# Substitutions in a minibinder against a Paenibacillus acyl carrier protein

The starting design is a 90-residue, three-helix minibinder modelled against an acyl carrier protein from Paenibacillus. All structures and binding effects here are computed, and none has been tested experimentally.

Target sequence: MEKEMIIEEIKEMLRSGLASSTITDEIHEDTSLLRDVGLDSVQLIELVVVIEAKLDLPIFNEDLNASLFDRFGSLVDFIHSKLLQRQV

Starting binder: SSEAERRERRKARVRDFALYGPGSGTPPKNLEEGLRRFRERLRAGVRRFRRRLAALPETEENRRERRRLRRRIELARDWIEAAEELLAEL

The two are predicted to dock like this:
Amino acid sequence: MEKEMIIEEIKEMLRSGLASSTITDEIHEDTSLLRDVGLDSVQLIELVVVIEAKLDLPIFNEDLNASLFDRFGSLVDFIHSKLLQRQV
Amino acid sequence: SSEAERRERRKARVRDFALYGPGSGTPPKNLEEGLRRFRERLRAGVRRFRRRLAALPETEENRRERRRLRRRIELARDWIEAAEELLAEL
């Protein structure tokens, strides 16, 4: 799965209950899900669980850190890396 | 990595969440306040997830949603525990 597809999948997850379509459409690589979108800790957990389920991708707690959510590009890169590791 | 190393990394990550990302609301004035607010928000979330889980019948139709709710509770409790360990060290 290419990064652009990952971006669109995450945006769709956000639109389904975590963020408005207007805010979601403005997300780019440097957007902070924490500060710009304004997700709290519970909403971040909801997002992680949806990512795991929709992409069939195990995400361990030790892999999660604030920087993944403070820069959207970092979250996309993290997911892309996990998907590449799964292919081996 | 060892269990102890994973716990230390988890605590470091929760510290970052407490300092960087309150979501909406007033920024915390220090780490202790940030950790207490982070923990309390997660505790409220666990209560909400548990109520939703209890209201959802144990049927095959609900199996995936129930699994996702249990997963949310698991992650939230893990982060709560890390916050409690950090608070105990202050």

Binder helix 1 sets Phe17 against target Leu44, Asn65, Ala66 and Phe69, while its Arg13 hydrogen-bonds to the target backbone. Helix 2 runs along target Asp40, Ser41, Val42 and Glu46. Helix 3 covers target Ile45 and Val49, with binder Arg71 reaching target Glu52. Each step modifies the current lead, initially this design, and is compared with it.

## Step 1: G45I

Gly45, in binder helix 2, grazes target Val42. With isoleucine, the modelled interface deteriorates sharply. No reliable pose emerges, perhaps because a branched side chain cannot fit so close to the target.

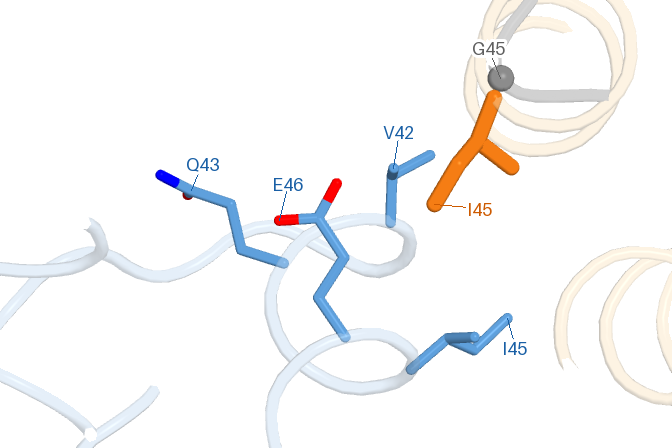
G45I overlaid on the earlier pose near target Val42, Gln43, Ile45 and Glu46, with the old side chain gray, the new one orange and target residues blue. Dashes in these pictures mark polar contacts in a single prediction; the description keeps to bonds found in a majority of the models.

## Step 2: R72Y

Arg72, in binder helix 3, lies against target Ile45, Glu46 and Val49. Computed binding goes far down with tyrosine, and the docking becomes uncertain. A rigid, neutral ring probably suits this partly greasy, partly acidic patch less than a flexible cation.

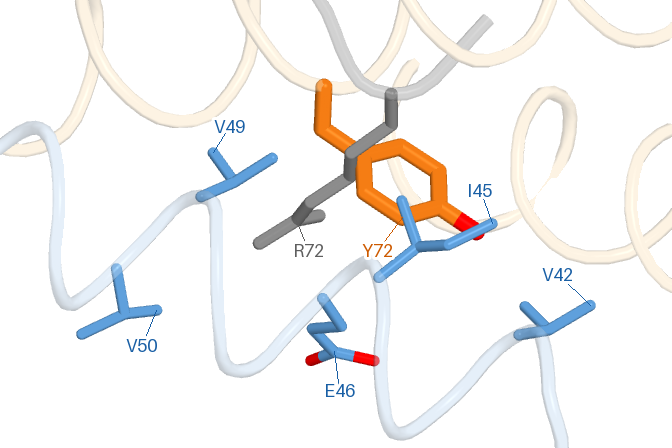
R72Y beside target Val42, Ile45, Glu46, Val49 and Val50.

## Step 3: R41I/L42P/R72Y

R72Y now accompanies substitutions in binder helix 2, where Arg41 forms a salt bridge with target Asp40 and Leu42 touches target Ser41. The set is predicted to be strongly deleterious, leaving no dependable pose. Proline may distort the helix, though R72Y alone already causes such a loss.

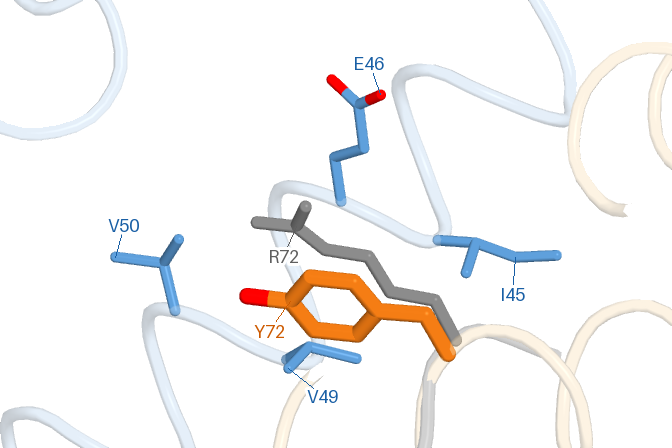
R72Y overlaid on the earlier pose, with target Ile45, Glu46, Val49 and Val50.

## Step 4: G23M/G45H/R71L

The binder's loop Gly23 skims target Leu34 and Gly38 through Asp40, and its Gly45 skims target Val42. Binder Arg71 contacts target Val49, Glu52 and the Ile59 backbone. The modelled interface deteriorates badly, with no trustworthy placement. Crowding at either glycine or loss of arginine's polar bonds could be responsible.

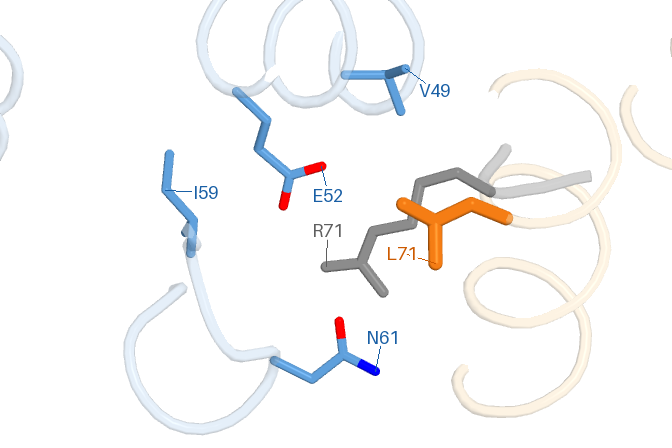
R71L overlaid on the earlier pose, with target Val49, Glu52, Ile59 and Asn61.

## Step 5: P22K/L42V/W79L

On the binder, loop Pro22 brushes target Asp40, Leu42 meets target Ser41, and helix 3 Trp79 covers target Ser41, Ile45 and Leu64. Computed binding drops steeply and the pose is unresolved. Smaller side chains may leave gaps around target Ser41, but the individual effects cannot be separated.

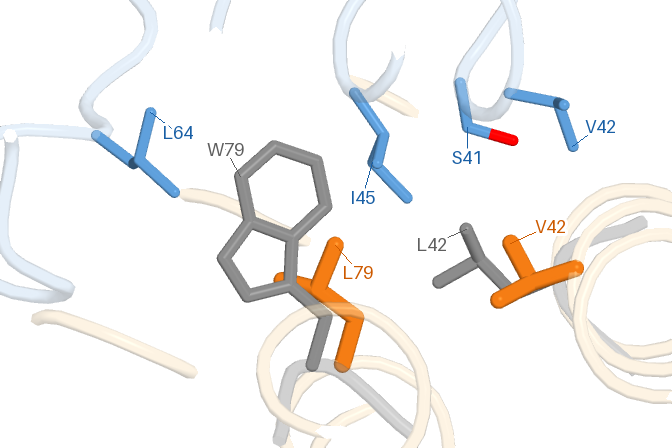
W79L and L42V near target Ser41, Val42, Ile45 and Leu64.

## Step 6: F17K/R41Q/D78E

Binder Phe17 occupies the patch around target Leu44 and Phe69, Arg41 pairs with target Asp40, and helix 3 Asp78 just reaches target Asn61. The combination is predicted to be highly deleterious. No convincing complex forms; a charge in the largely nonpolar patch is one plausible cause.

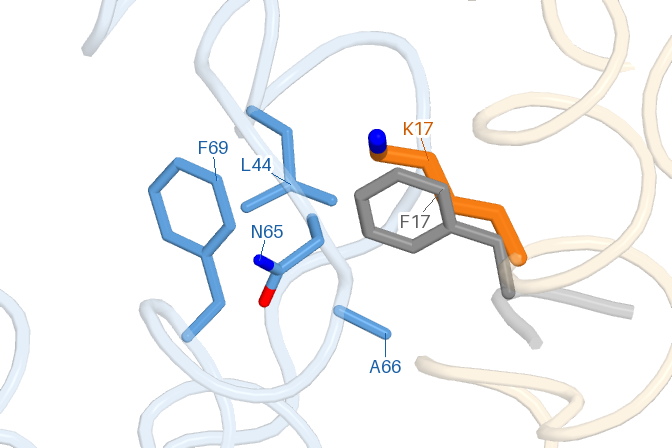
F17K among target Leu44, Asn65, Ala66 and Phe69.

## Step 7: F17V

Only binder Phe17 changes, giving up the ring that meets target Leu44, Asn65, Ala66 and Phe69. The modelled interface deteriorates severely and loses its defined pose. Valine is still hydrophobic, so the patch appears to need size or aromatic shape as well.

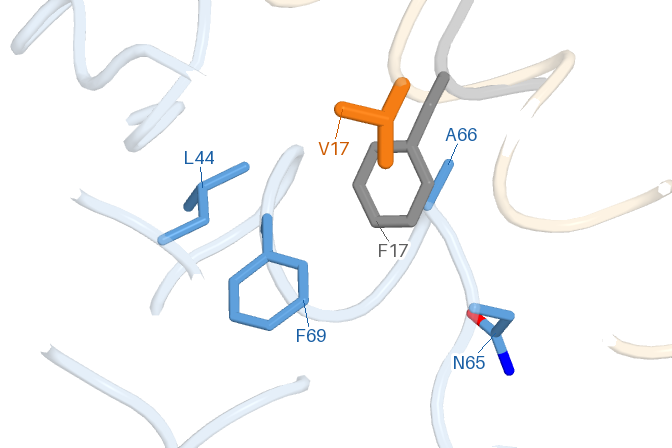
F17V with target Leu44, Asn65, Ala66 and Phe69.

## Step 8: W79I

Binder Trp79 spans target Ser41, Ile45 and Leu64. With isoleucine, computed binding goes down. The binder adopts another pose, in which Ile79 keeps only the contact with target Ile45. The broad indole probably bridges surfaces that an aliphatic side chain cannot.

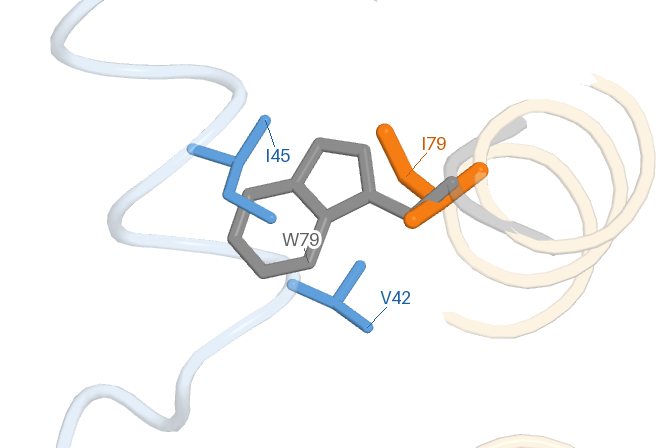
W79I near target Val42 and Ile45, with the old binder overlaid on the new pose.

## Step 9: L19K

Leu19, in binder helix 1, has no persistent target contact. Lysine is predicted to be beneficial, and this variant becomes the current lead. Lys19 also stays clear of the target, while binder Arg72 gains a salt bridge with target Glu46. Any link is indirect, and local contacts do not explain the gain.

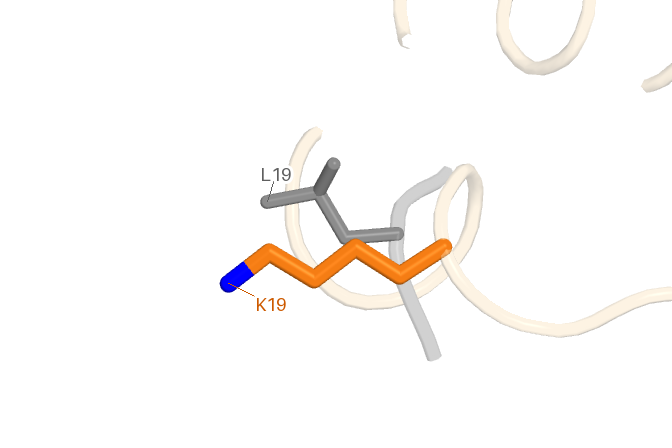
L19K, with no target residue close enough to draw.

## Step 10: F38Y

Phe38, in binder helix 2, rests on target Ser41. Adding a hydroxyl sends computed binding sharply down. Tyr38 retains that contact and binder Asp78 gains a hydrogen bond to target Asn61. However, binder Arg13, Arg71 and Arg72 lose interactions with target Glu62, Asn61 and Glu46, respectively. Accommodating the hydroxyl may shift the wider interface.

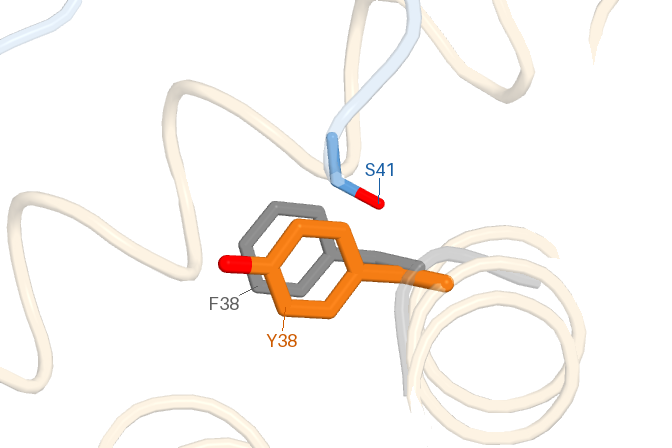
F38Y beside target Ser41.

## Step 11: L42V

Binder Leu42, which touches target Ser41, is now shortened on its own. The substitution is predicted to be strongly deleterious, and no credible pose remains. Valine's shorter reach and lower helix propensity could both matter, and may have contributed in step 5.

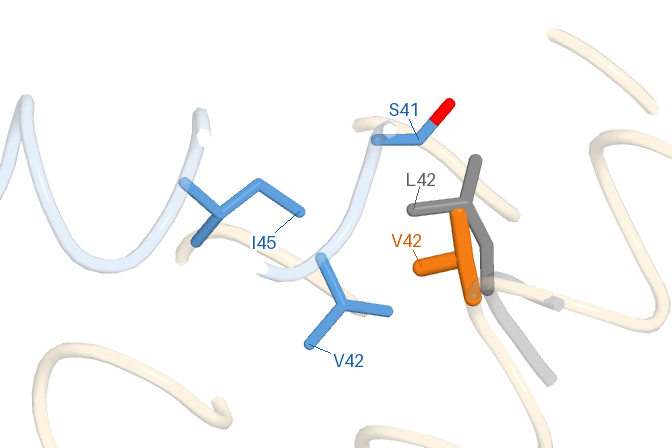
L42V near target Ser41, Val42 and Ile45.

## Step 12: Y20L/F38K/R72T

Tyr20, in binder helix 1, contacts target Leu34, Arg35 and Ala66 and hydrogen-bonds to target Asp70. Binder Phe38 meets target Ser41, and Arg72 spans target Ile45, Glu46 and Val49. The modelled interface deteriorates greatly. Leu20 keeps only target Leu34, Lys38 hydrogen-bonds to target Ser41, and Thr72 touches target Glu46 without a salt bridge. Binder Phe17, Arg41 and Leu42 also lose contacts, suggesting a general loosening that cannot be assigned to one substitution.

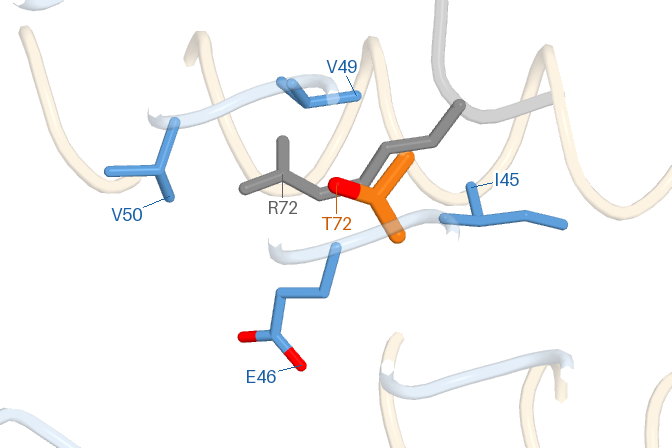
R72T with target Ile45, Glu46, Val49 and Val50.

## Step 13: F49H

Phe49, in binder helix 2, leans on target Val42 and Glu46. Computed binding falls a long way with histidine, and the binder's placement is unclear. A smaller, more polar ring presumably covers the valine poorly.

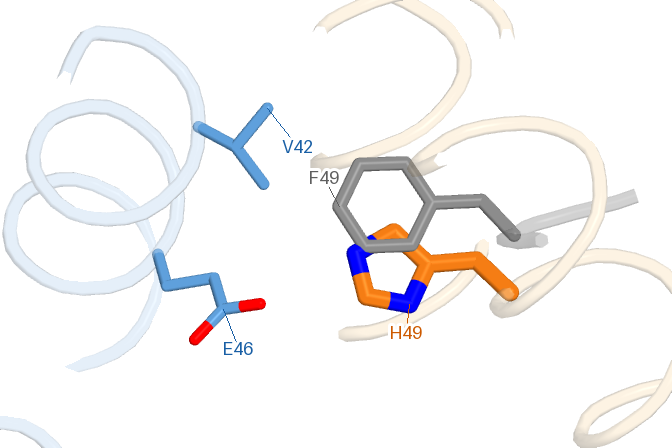
F49H beside target Val42 and Glu46.

## Step 14: F49Y

The same binder ring over target Val42 and Glu46 now receives a hydroxyl. This is predicted to be deleterious. In an altered pose, Tyr49 keeps target Val42, leaves Glu46 and hydrogen-bonds to Asp40. Together with histidine, this suggests a preference for a nonpolar ring.

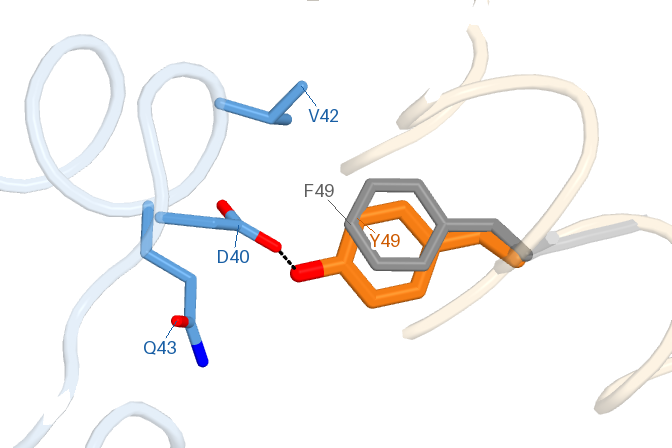
F49Y near target Asp40, Val42 and Gln43, with the old binder overlaid on the new pose.

## Step 15: Y20L

Binder Tyr20, which contacts target Leu34, Arg35, Ala66 and Asp70, is replaced alone. The modelled interface improves greatly, giving a new lead that carries L19K/Y20L. Leu20 only brushes those residues and loses the hydrogen bond, and binder Trp79 leaves target Ser41. In exchange, the binder's Gly21 backbone bonds to target Arg35, and Pro22 settles on target Leu34 and Asp40. The smaller side chain seemingly lets the loop approach, so the loss in step 12 probably involves the accompanying substitutions.

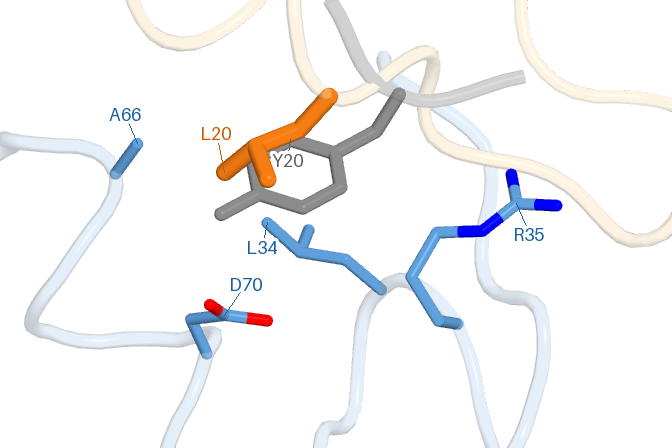
Y20L with target Leu34, Arg35, Ala66 and Asp70.

## Step 16: K29E

Lys29 sits in the binder loop without lasting target contact. Reversing its charge makes computed binding go down. Glu29 remains off the interface, but binder Pro22 loses target Leu34. A loop shift or repulsion from the acidic target is possible, though the contacts establish neither.

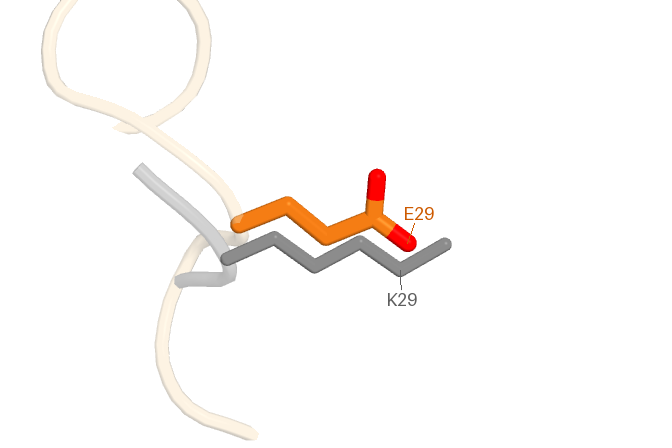
K29E, with no target residue within drawing range.

## Step 17: R41E

Binder Arg41 touches target Val42 and forms a salt bridge with target Asp40. With glutamate, the modelled interface deteriorates. Glu41 hydrogen-bonds to target Ser41, including its backbone, and binder Arg9 and Arg13 gain contacts around target Glu62. These apparently fail to offset losing the salt bridge and the bond from binder Gly25's backbone to target Arg35.

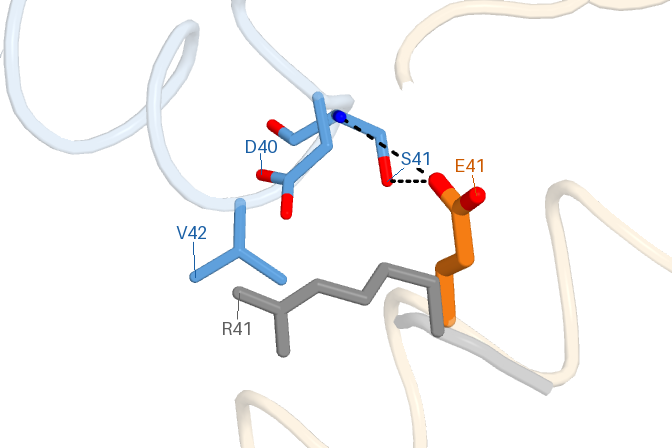
R41E beside target Asp40, Ser41 and Val42.

## Step 18: R41E/R48E/L86A

In binder helix 2, Arg41 and Arg48 pair with target Asp40 and Glu46, respectively; helix 3 Leu86 makes no regular target contact. The set is predicted to be deleterious. Glu41 bonds to target Ser41 but sits near the like-charged Asp40, while Glu48 and Ala86 stay off the target. Binder Leu75 gains target Val48, and Gly25 again loses its bond. The missing salt bridges plausibly contribute.

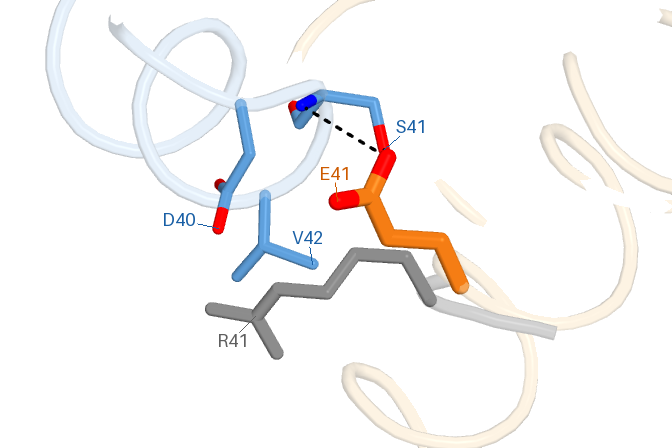
R41E, from the triple substitution, with target Asp40, Ser41 and Val42.

## Step 19: R41E/R68E/A82G

Binder Arg41 pairs with target Asp40. In binder helix 3, Arg68 lies on target Val49 and Ala53, while Ala82 has no sustained target contact. Computed binding goes up, and all three substitutions enter the lead. Glu41 again bonds to target Ser41 close to Asp40, Glu68 preserves the arginine's packing, and Gly82 stays off the target. Binder Asp78 now packs against target Asn61, although the Gly25 bond and Arg48 salt bridge disappear. Since R41E alone is unfavorable, the gain presumably depends on R68E, A82G or the combination, and the contacts do not clearly explain it.

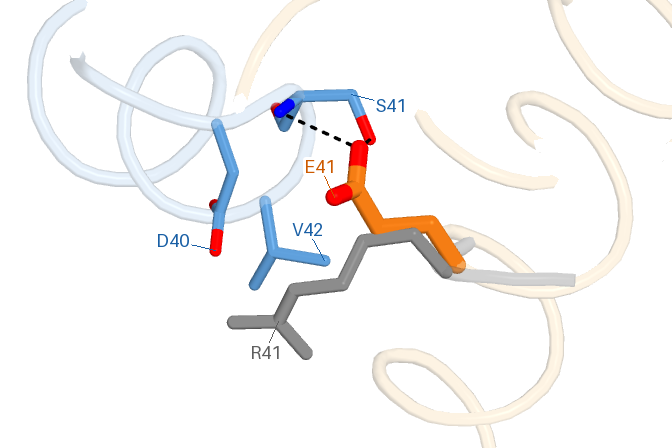
R41E alongside target Asp40, Ser41 and Val42.

## What this target wants from a binder

The best design carries L19K/Y20L/R41E/R68E/A82G. Its modelled interface is confident and much improved over the start.

Final binder: SSEAERRERRKARVRDFAKLGPGSGTPPKNLEEGLRRFREELRAGVRRFRRRLAALPETEENRRERRELRRRIELARDWIEGAEELLAEL

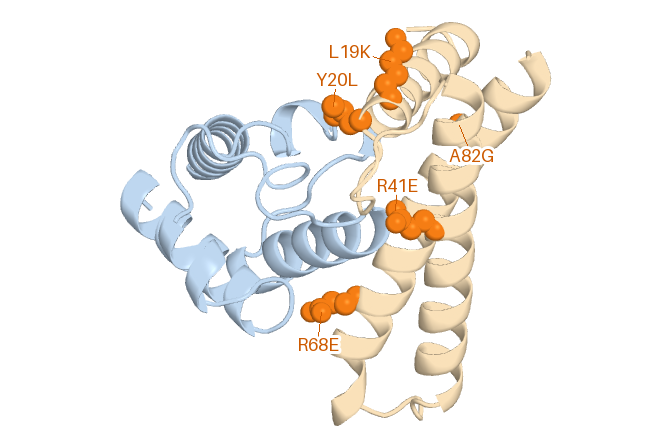
The final complex, with the target pale blue, the binder pale orange and side chains that differ from the start as orange spheres.

The predictions favor large hydrophobic binder side chains: Phe17 against target Leu44 and Phe69, Phe38 and Leu42 around target Ser41, Phe49 on target Val42, and Trp79 over target Ile45 and Leu64. Binder Arg72 suits the mixed surface at target Ile45, Glu46 and Val49. Binder Arg71 and Leu75 extend that face, though neither is varied alone.

Leucine is favored over tyrosine at binder position 20, apparently letting Pro22 and the loop backbone engage the target. Lysine is preferred at positions 19 and 29, despite lacking steady contact. Glu41 is favored only together with R68E/A82G.

The models argue against shrinking the hydrophobic anchors, making the rings at positions 38 and 49 more polar, or adding bulk at binder Gly45. A new hydrogen bond does not by itself ensure better predicted binding.